Biochemist: The target is a DUF1659 domain-containing protein from Anaeromicrobium.

Target sequence: MINMAVTSQSKSTKFKIVYSLGLDKDGKEVKKTKTYSNLKHNASNEDVYAVASSLIGLQSNTALEVAKLNESELISE

Starting nanobody, numbered sequentially along the chain: QVQLVESGGGSVQAGGSLRLSCAASGNISSIKIMGWFRQGPGKEREGVASIVLSSGSTYYTDSVKGRFTISQDNAKNTIYLQMNSLKPEDTAMYFCAGMRLRGVYLSPELLYNYWGRGTQVTVSS

In silico complex, binder last:
């Protein structure tokens, strides 16, 4: 059996915050996503959440979501 | 059971500097983020600066970037706000606040659990 190993290599870790900007003319929620980069690759979920909470607290819009984003390169060796 | 006490407010001419202090006491181990807020006459309270206590990471509202610096002294359970190049627009009651990281997304003003009484800063032209 020939089995080509495919591994992943972490490239970056980022997080995003989804903010509500209120309702549009049709009553639909208007959302704005801000993405933040330059996290240390070993940042804990708690550390990321603390950073996001700090940013949320310095502005007036309600946050709807905080998400950690991981990107990995797939490599055939 | 947490007490936040601000000091260092006062009057200063435009272009001057002030340093605010906020000493935290009581059951403070649950506080993960501290920040400074301000409320000017006839205005809503707004965020100024915040610091993540574990990492020391700092964040600022745009109107104070480059002029104000938030910092901490963990040995004294105290945060500071160094305010340089003060403008009349900076006139406000300044509040210290502390946040526990609960898993609830609320409006920004409800994220902070603990508040000090505030210290007045007046900047004359």
């Amino acid at each position: 059996m020939i089995n080509m190993a495919v591994t992943s290599q972490s490239k970056s870790t980022k997080f995003k915050i989804v903010y509500s900007l209120g309702l549009d003319k049709d009553g639909k929620e208007v959302k704005k996503t801000k993405t933040y980069s330059n996290l240390k690759h070993n940042a804990s979920n708690e550390d990321v959440y603390a950073v996001a909470s700090s940013l949320i607290g310095l502005q007036s819009n309600t946050a709807l979501e905080v998400a950690k984003l991981n990107e990995s390169e797939l490599i055939s060796e | 059971q947490v007490q936040l006490v601000e000091s260092g407010g006062g009057s200063v001419q435009a272009g001057g500097s002030l340093r605010l202090s906020c000493a935290a006491s009581g059951n403070i181990s649950s506080i993960k983020i501290m920040g400074w807020f301000r409320q000017g006459p006839g205005k809503e309270r707004e965020g100024v600066a915040s610091i993540v206590l574990s990492s020391g990471s700092t964040y600022y509202t745009d109107s104070v970037k480059g002029r104000f610096t938030i910092s901490q002294d963990n040995a004294k359970n105290t945060i500071y706000l160094q305010m340089n190049s003060l403008k009349p627009e900076d006139t406000a009651m300044y509040f210290c606040a502390g946040m526990r990281l609960r898993g609830v997304y609320l409006s920004p003003e409800l994220l902070y659990n603990y508040w000090g009484r505030g210290t007045q800063v007046t900047v004359s032209s």

Structural biologist: All the structures and binding changes here are computed predictions, not laboratory measurements.

Biochemist: Does S55I improve binding to the target?

Structural biologist: Yes, it is predicted to, and this design becomes the reference. The binder's Ser55, in CDR2, has no stable partner, whereas isoleucine rests against target Asp47. Binder Val52 also gains contact with target Val51, so the benefit probably comes from broader packing along the helix.

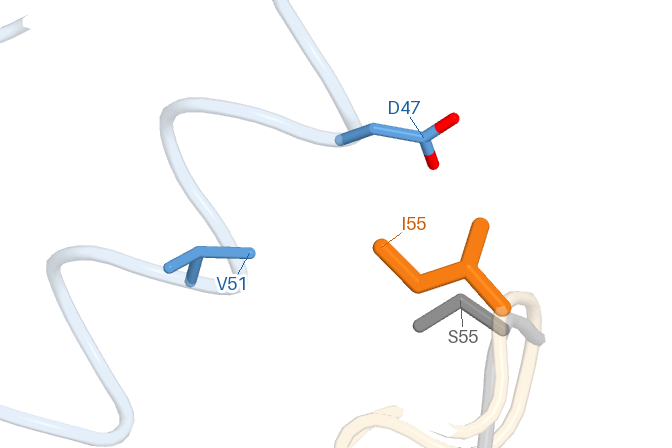
S55I beside target Asp47 and Val51, with the old side chain gray, the new one orange and target residues blue. The close-ups each come from a single predicted structure, whose polar contacts are dashed; the text follows the consensus of the predictions, so the two can differ.

Biochemist: Consider I33W. Does it raise, lower, or preserve binding?

Structural biologist: It sharply lowers predicted binding. Ile33 in CDR1 sits against Ala50, Ser53 and Ser54 of the target helix. With tryptophan, no reliable bound arrangement emerges, so I can only infer that the ring is too bulky.

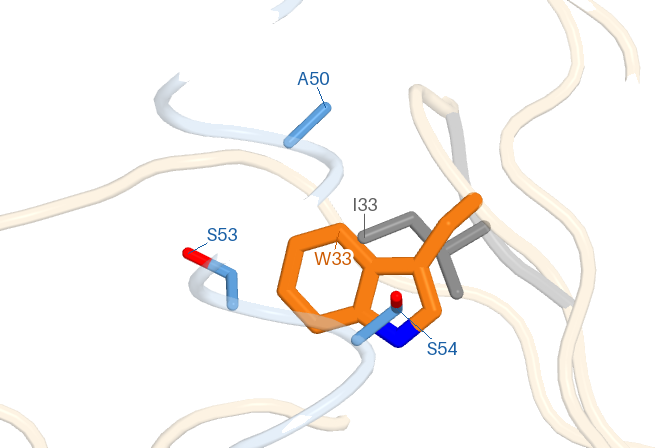
I33W with target Ala50, Ser53 and Ser54.

Biochemist: Would the Y105F variant bind better or worse than the reference?

Structural biologist: Neither; the prediction is about the same. Tyr105 in CDR3 only grazes target Ala63, Glu65 and Val66, while phenylalanine settles against target Leu64. The hydroxyl seems dispensable, but without a gain the reference keeps tyrosine.

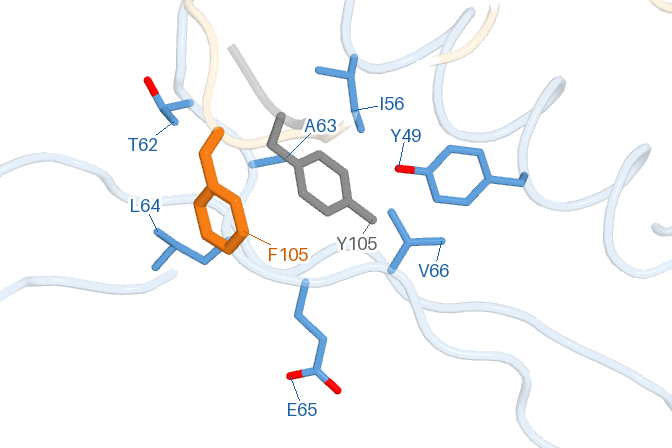
Y105F with target residues including Ala63, Leu64, Glu65 and Val66.

Biochemist: Would the binder bind better or worse after S50F?

Structural biologist: Far worse, in the prediction. Ser50 in CDR2 hydrogen-bonds to target Ser54 and touches Leu58. Phenylalanine contacts both, plus target Gly57, but cannot form that bond. Binder Leu101 gains target Glu46, while binder Ile33 and Pro108 lose target Ser54 and Gln59, respectively. The ring may wedge the surfaces out of alignment.

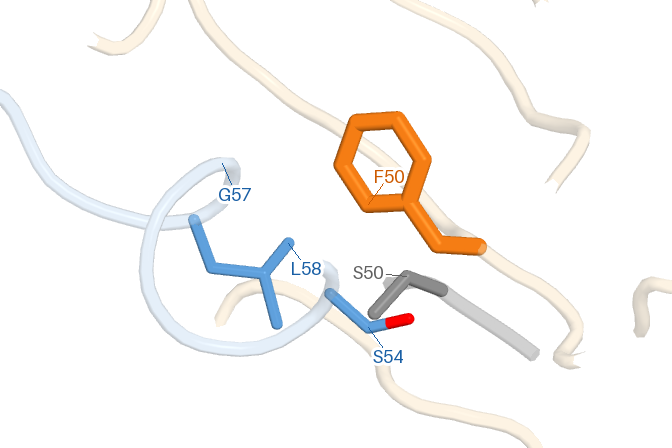
S50F with target Ser54, Gly57 and Leu58.

Biochemist: Tell me whether I51M affects binding.

Structural biologist: It isn't predicted to. Isoleucine and methionine at this CDR2 position both just brush target Ser54, so there is probably little to gain or lose.

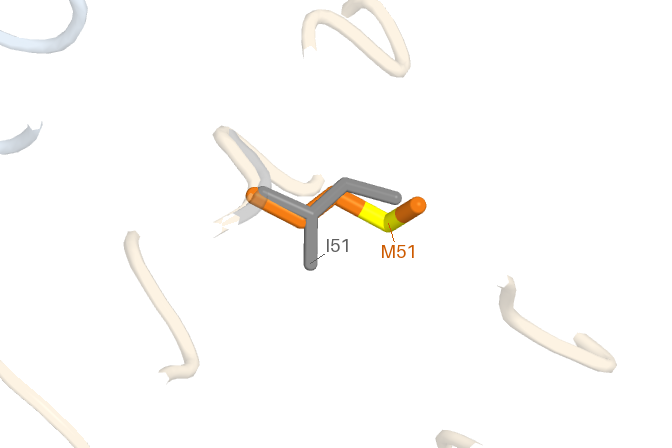
I51M, with no target residue near enough to draw.

Biochemist: Claim: the G103A variant and the reference bind about equally. True or false?

Structural biologist: True, as modelled. Gly103 in CDR3 hardly reaches target Tyr49, and alanine's added methyl group leaves that contact marginal.

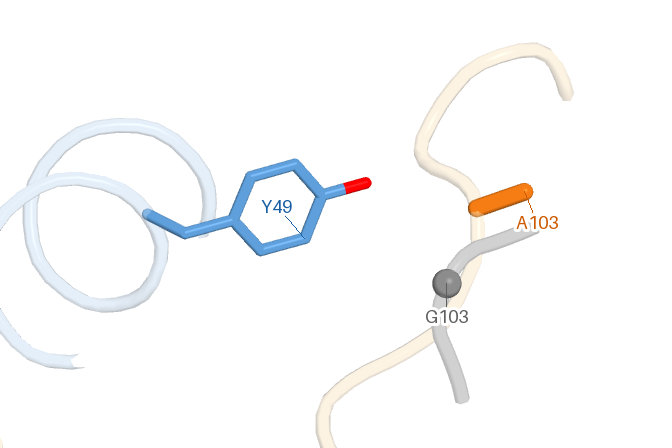
G103A with target Tyr49.

Biochemist: Does V52S improve binding?

Structural biologist: No, it makes predicted binding much worse. Val52 in CDR2 covers target Ala50 and Val51, whereas serine only skims target Ala50 and Ser54. Binder Ser50 gains a hydrogen bond to the backbone of target Ser54, but that apparently cannot make up for uncovering a nonpolar patch.

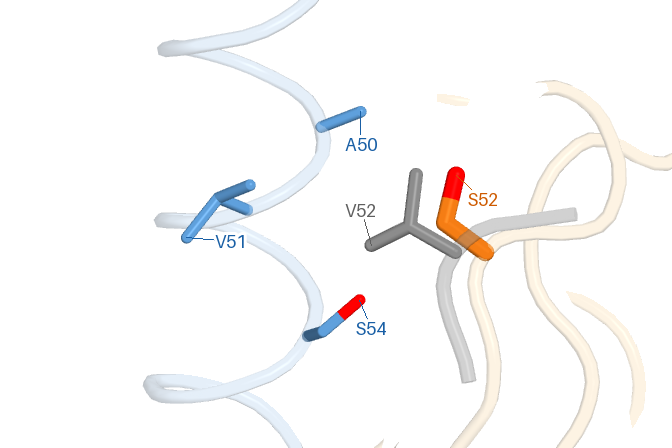
V52S with target Ala50, Val51 and Ser54.

Biochemist: Consider Y112R. Does it raise, lower, or preserve binding?

Structural biologist: It lowers computed binding greatly. Tyr112 in CDR3 lies against target Gly57, while arginine hydrogen-bonds to that residue's backbone. Binder Phe37, Pro108 and Leu111 pick up target Gly57, Ile56 and Ser53, respectively, and binder Met99 loses Ser53. Glycine leaves a flat spot on a helix, which may suit an aromatic ring better than a flexible, charged chain.

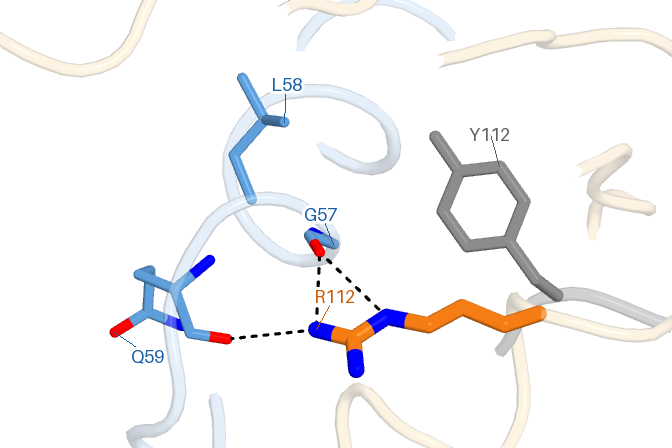
Y112R with target Gly57, Leu58 and Gln59.

Biochemist: Would the S54D variant bind better or worse than the reference?

Structural biologist: Neither; it is expected to be similar. The binder's own Ser54, in CDR2, hydrogen-bonds to target Asp47, and aspartate makes no lasting contact. That bond seems to contribute little, perhaps because water can take its place.

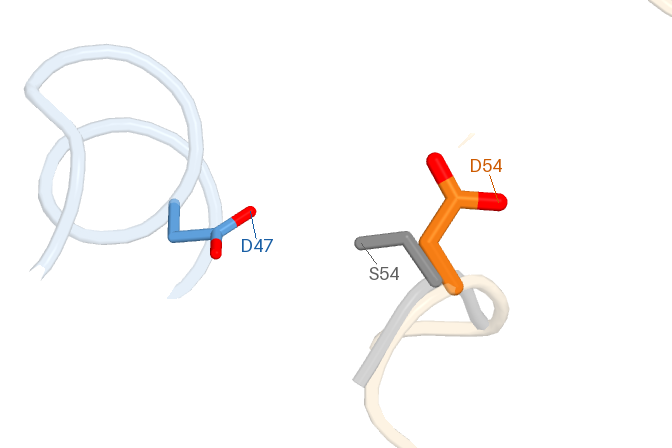
Binder replacement S54D with target Asp47.

Biochemist: Would the binder bind better or worse after S107Y?

Structural biologist: Neither, according to the prediction. Ser107 in CDR3 scarcely meets target Thr62. Tyrosine leans on that loop residue, and binder Pro108 gains target Ile56, yet the extra contact brings no clear benefit.

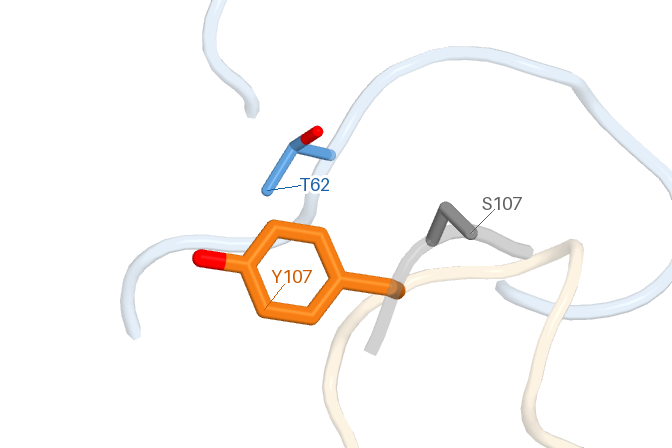
S107Y with target Thr62.

Biochemist: Tell me whether L111H affects binding.

Structural biologist: It seems to: predicted binding weakens. Leu111 in CDR3 nestles against target Ile56, while histidine finds no consistent partner. The more polar ring is probably a poor match for that hydrophobic side chain.

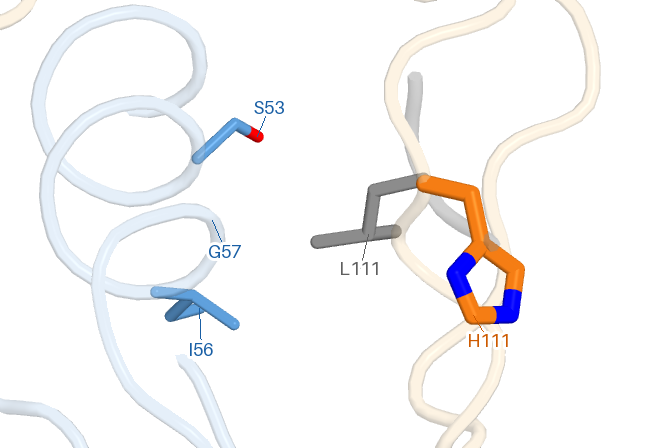
L111H with target Ser53, Ile56 and Gly57.

Biochemist: Claim: the Y105N variant and the reference bind about equally. True or false?

Structural biologist: True, in the prediction. Binder Tyr105 lightly touches target Ala63, Glu65 and Val66, and asparagine is similarly loose beside target Thr62, Ala63 and Leu64. With phenylalanine also tolerated, this position appears to need neither its hydroxyl nor its ring.

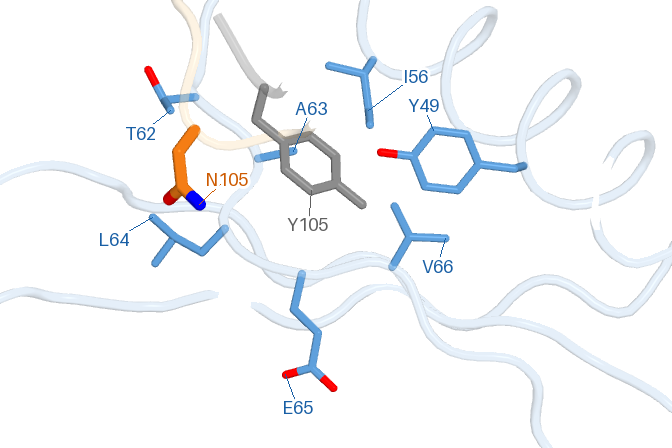
Y105N with target residues including Thr62 through Val66.

Biochemist: Does I33F improve binding?

Structural biologist: No, modelled binding is far worse. Phenylalanine keeps binder Ile33's contacts with target Ser53 and Ser54 but loses Ala50. Binder Met99 also loses target Ser53, although binder Pro108 gains target Ile56. Together with tryptophan, this suggests a space shaped for a compact aliphatic side chain.

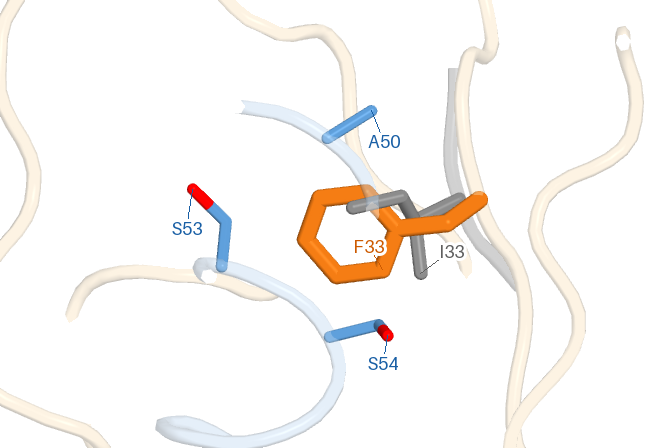
I33F with target Ala50, Ser53 and Ser54.

Biochemist: Consider I55K. Does it raise, lower, or preserve binding?

Structural biologist: It lowers predicted binding. Lysine forms a salt bridge with target Asp47, where binder Ile55 simply packs. Meanwhile, binder Val52 loses target Val51 and binder Ser50 loses target Leu58. Charged groups are costly to strip of water, and isoleucine may support the neighboring packing better than either lysine or serine.

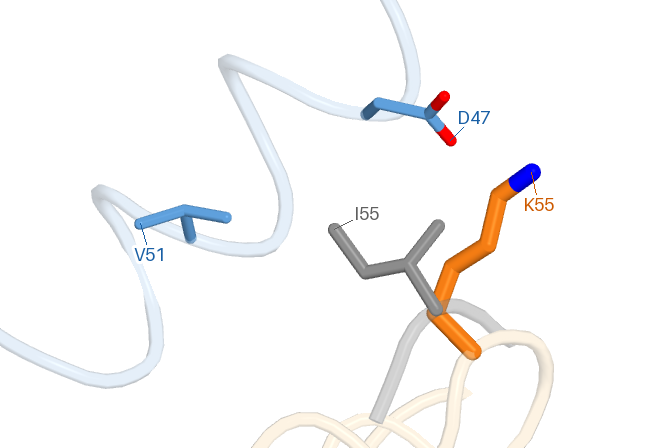
I55K with target Asp47 and Val51.

Biochemist: Would the P108I variant bind better or worse than the reference?

Structural biologist: Worse, as computed. Pro108 in CDR3 fits against the target loop at Gln59, Ser60 and Asn61, while isoleucine makes only glancing contact with target Ile56 and Gln59. Proline's rigid ring probably helps shape CDR3 to that loop.

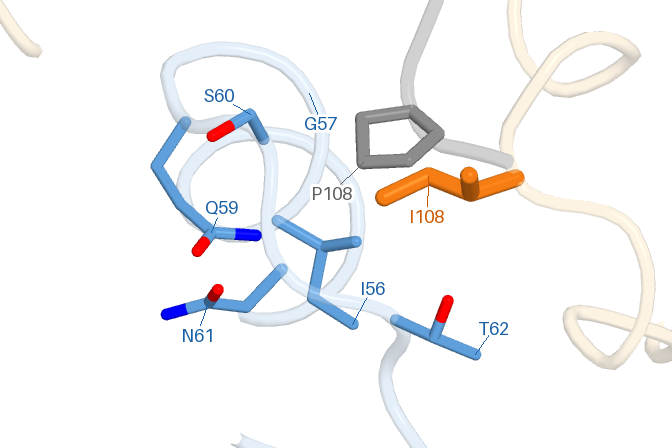
P108I with target residues including Ile56, Gln59, Ser60 and Asn61.

Biochemist: Would the binder bind better or worse after S50K?

Structural biologist: Much worse, the prediction says. Binder Ser50 hydrogen-bonds to target Ser54 and lies against Leu58, but the lysine complex is too uncertain to assign contacts. Since phenylalanine also fares badly, limited room is a plausible cause.

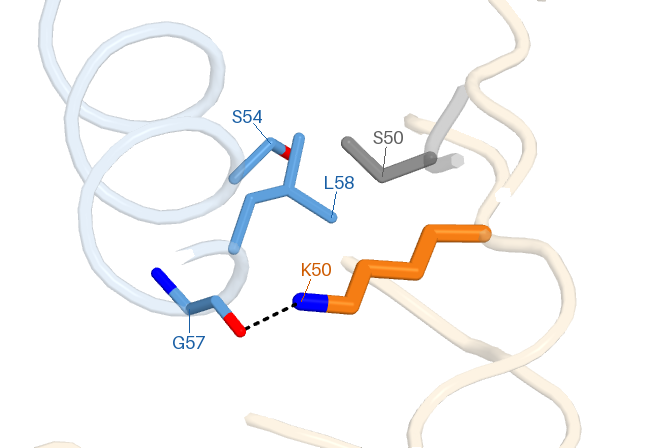
S50K with target Ser54, Gly57 and Leu58.

Biochemist: Tell me whether M99D affects binding.

Structural biologist: It seems to: predicted binding improves, and this design becomes the reference. Met99 in CDR3 touches target Ser53, whereas aspartate has no persistent target contact. Binder Leu101 now reaches Ser53, binder Ser50 hydrogen-bonds to the backbone of target Ser54, and binder Leu106 forms a backbone-to-backbone hydrogen bond with target Ala63. Binder Ile33 and Leu111 lose target Ser54 and Ile56, respectively. The gain looks indirect, perhaps from CDR3 settling differently.

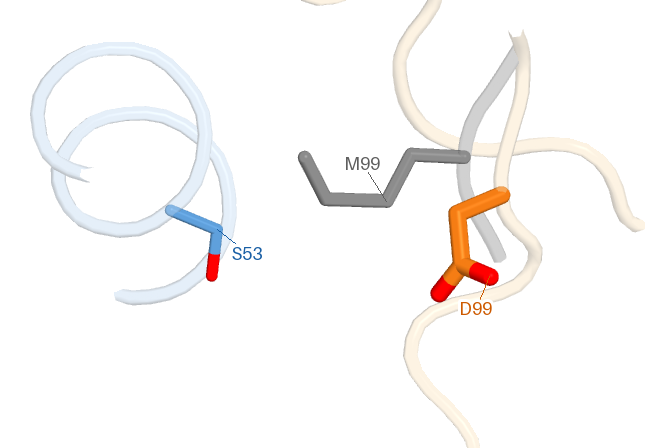
M99D with target Ser53.

Biochemist: Which design is best overall?

Structural biologist: S55I+M99D. It is predicted to bind far better than the starting nanobody, with moderate confidence in the modelled interface.

Its sequence: QVQLVESGGGSVQAGGSLRLSCAASGNISSIKIMGWFRQGPGKEREGVASIVLSIGSTYYTDSVKGRFTISQDNAKNTIYLQMNSLKPEDTAMYFCAGDRLRGVYLSPELLYNYWGRGTQVTVSS

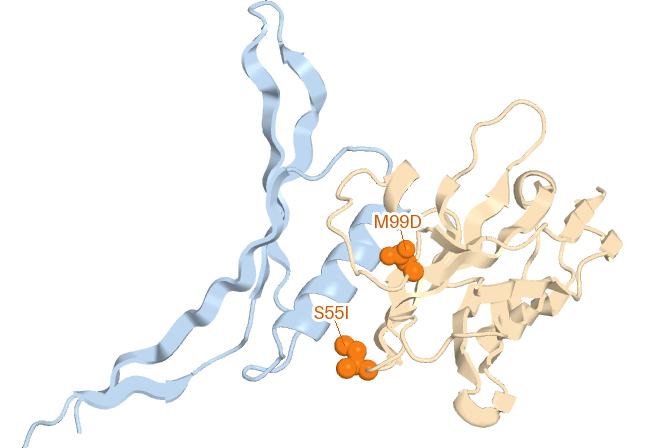
The final complex, with the target pale blue, the binder pale orange and the S55I+M99D side chains as orange spheres.

Biochemist: What does this target want from a binder?

Structural biologist: The predictions favor close, largely nonpolar packing along the target helix from Asp47 to Leu58. On the binder, that means branched aliphatic side chains at Ile33, Val52, Ile55 and Leu111, a small hydrogen-bonding Ser50, and tyrosine over arginine at 112. Binder Tyr59 and Leu101 also line the helix, though no replacement tests them. In CDR3, the predictions favor Pro108 against the target loop and aspartate over methionine at 99, while binder positions 51, 54, 103, 105 and 107 tolerate the replacements tried.

They argue against aromatic rings at binder position 33, large side chains at 50, and polar or charged replacements at 52, 55 and 111, even when a new hydrogen bond or salt bridge appears.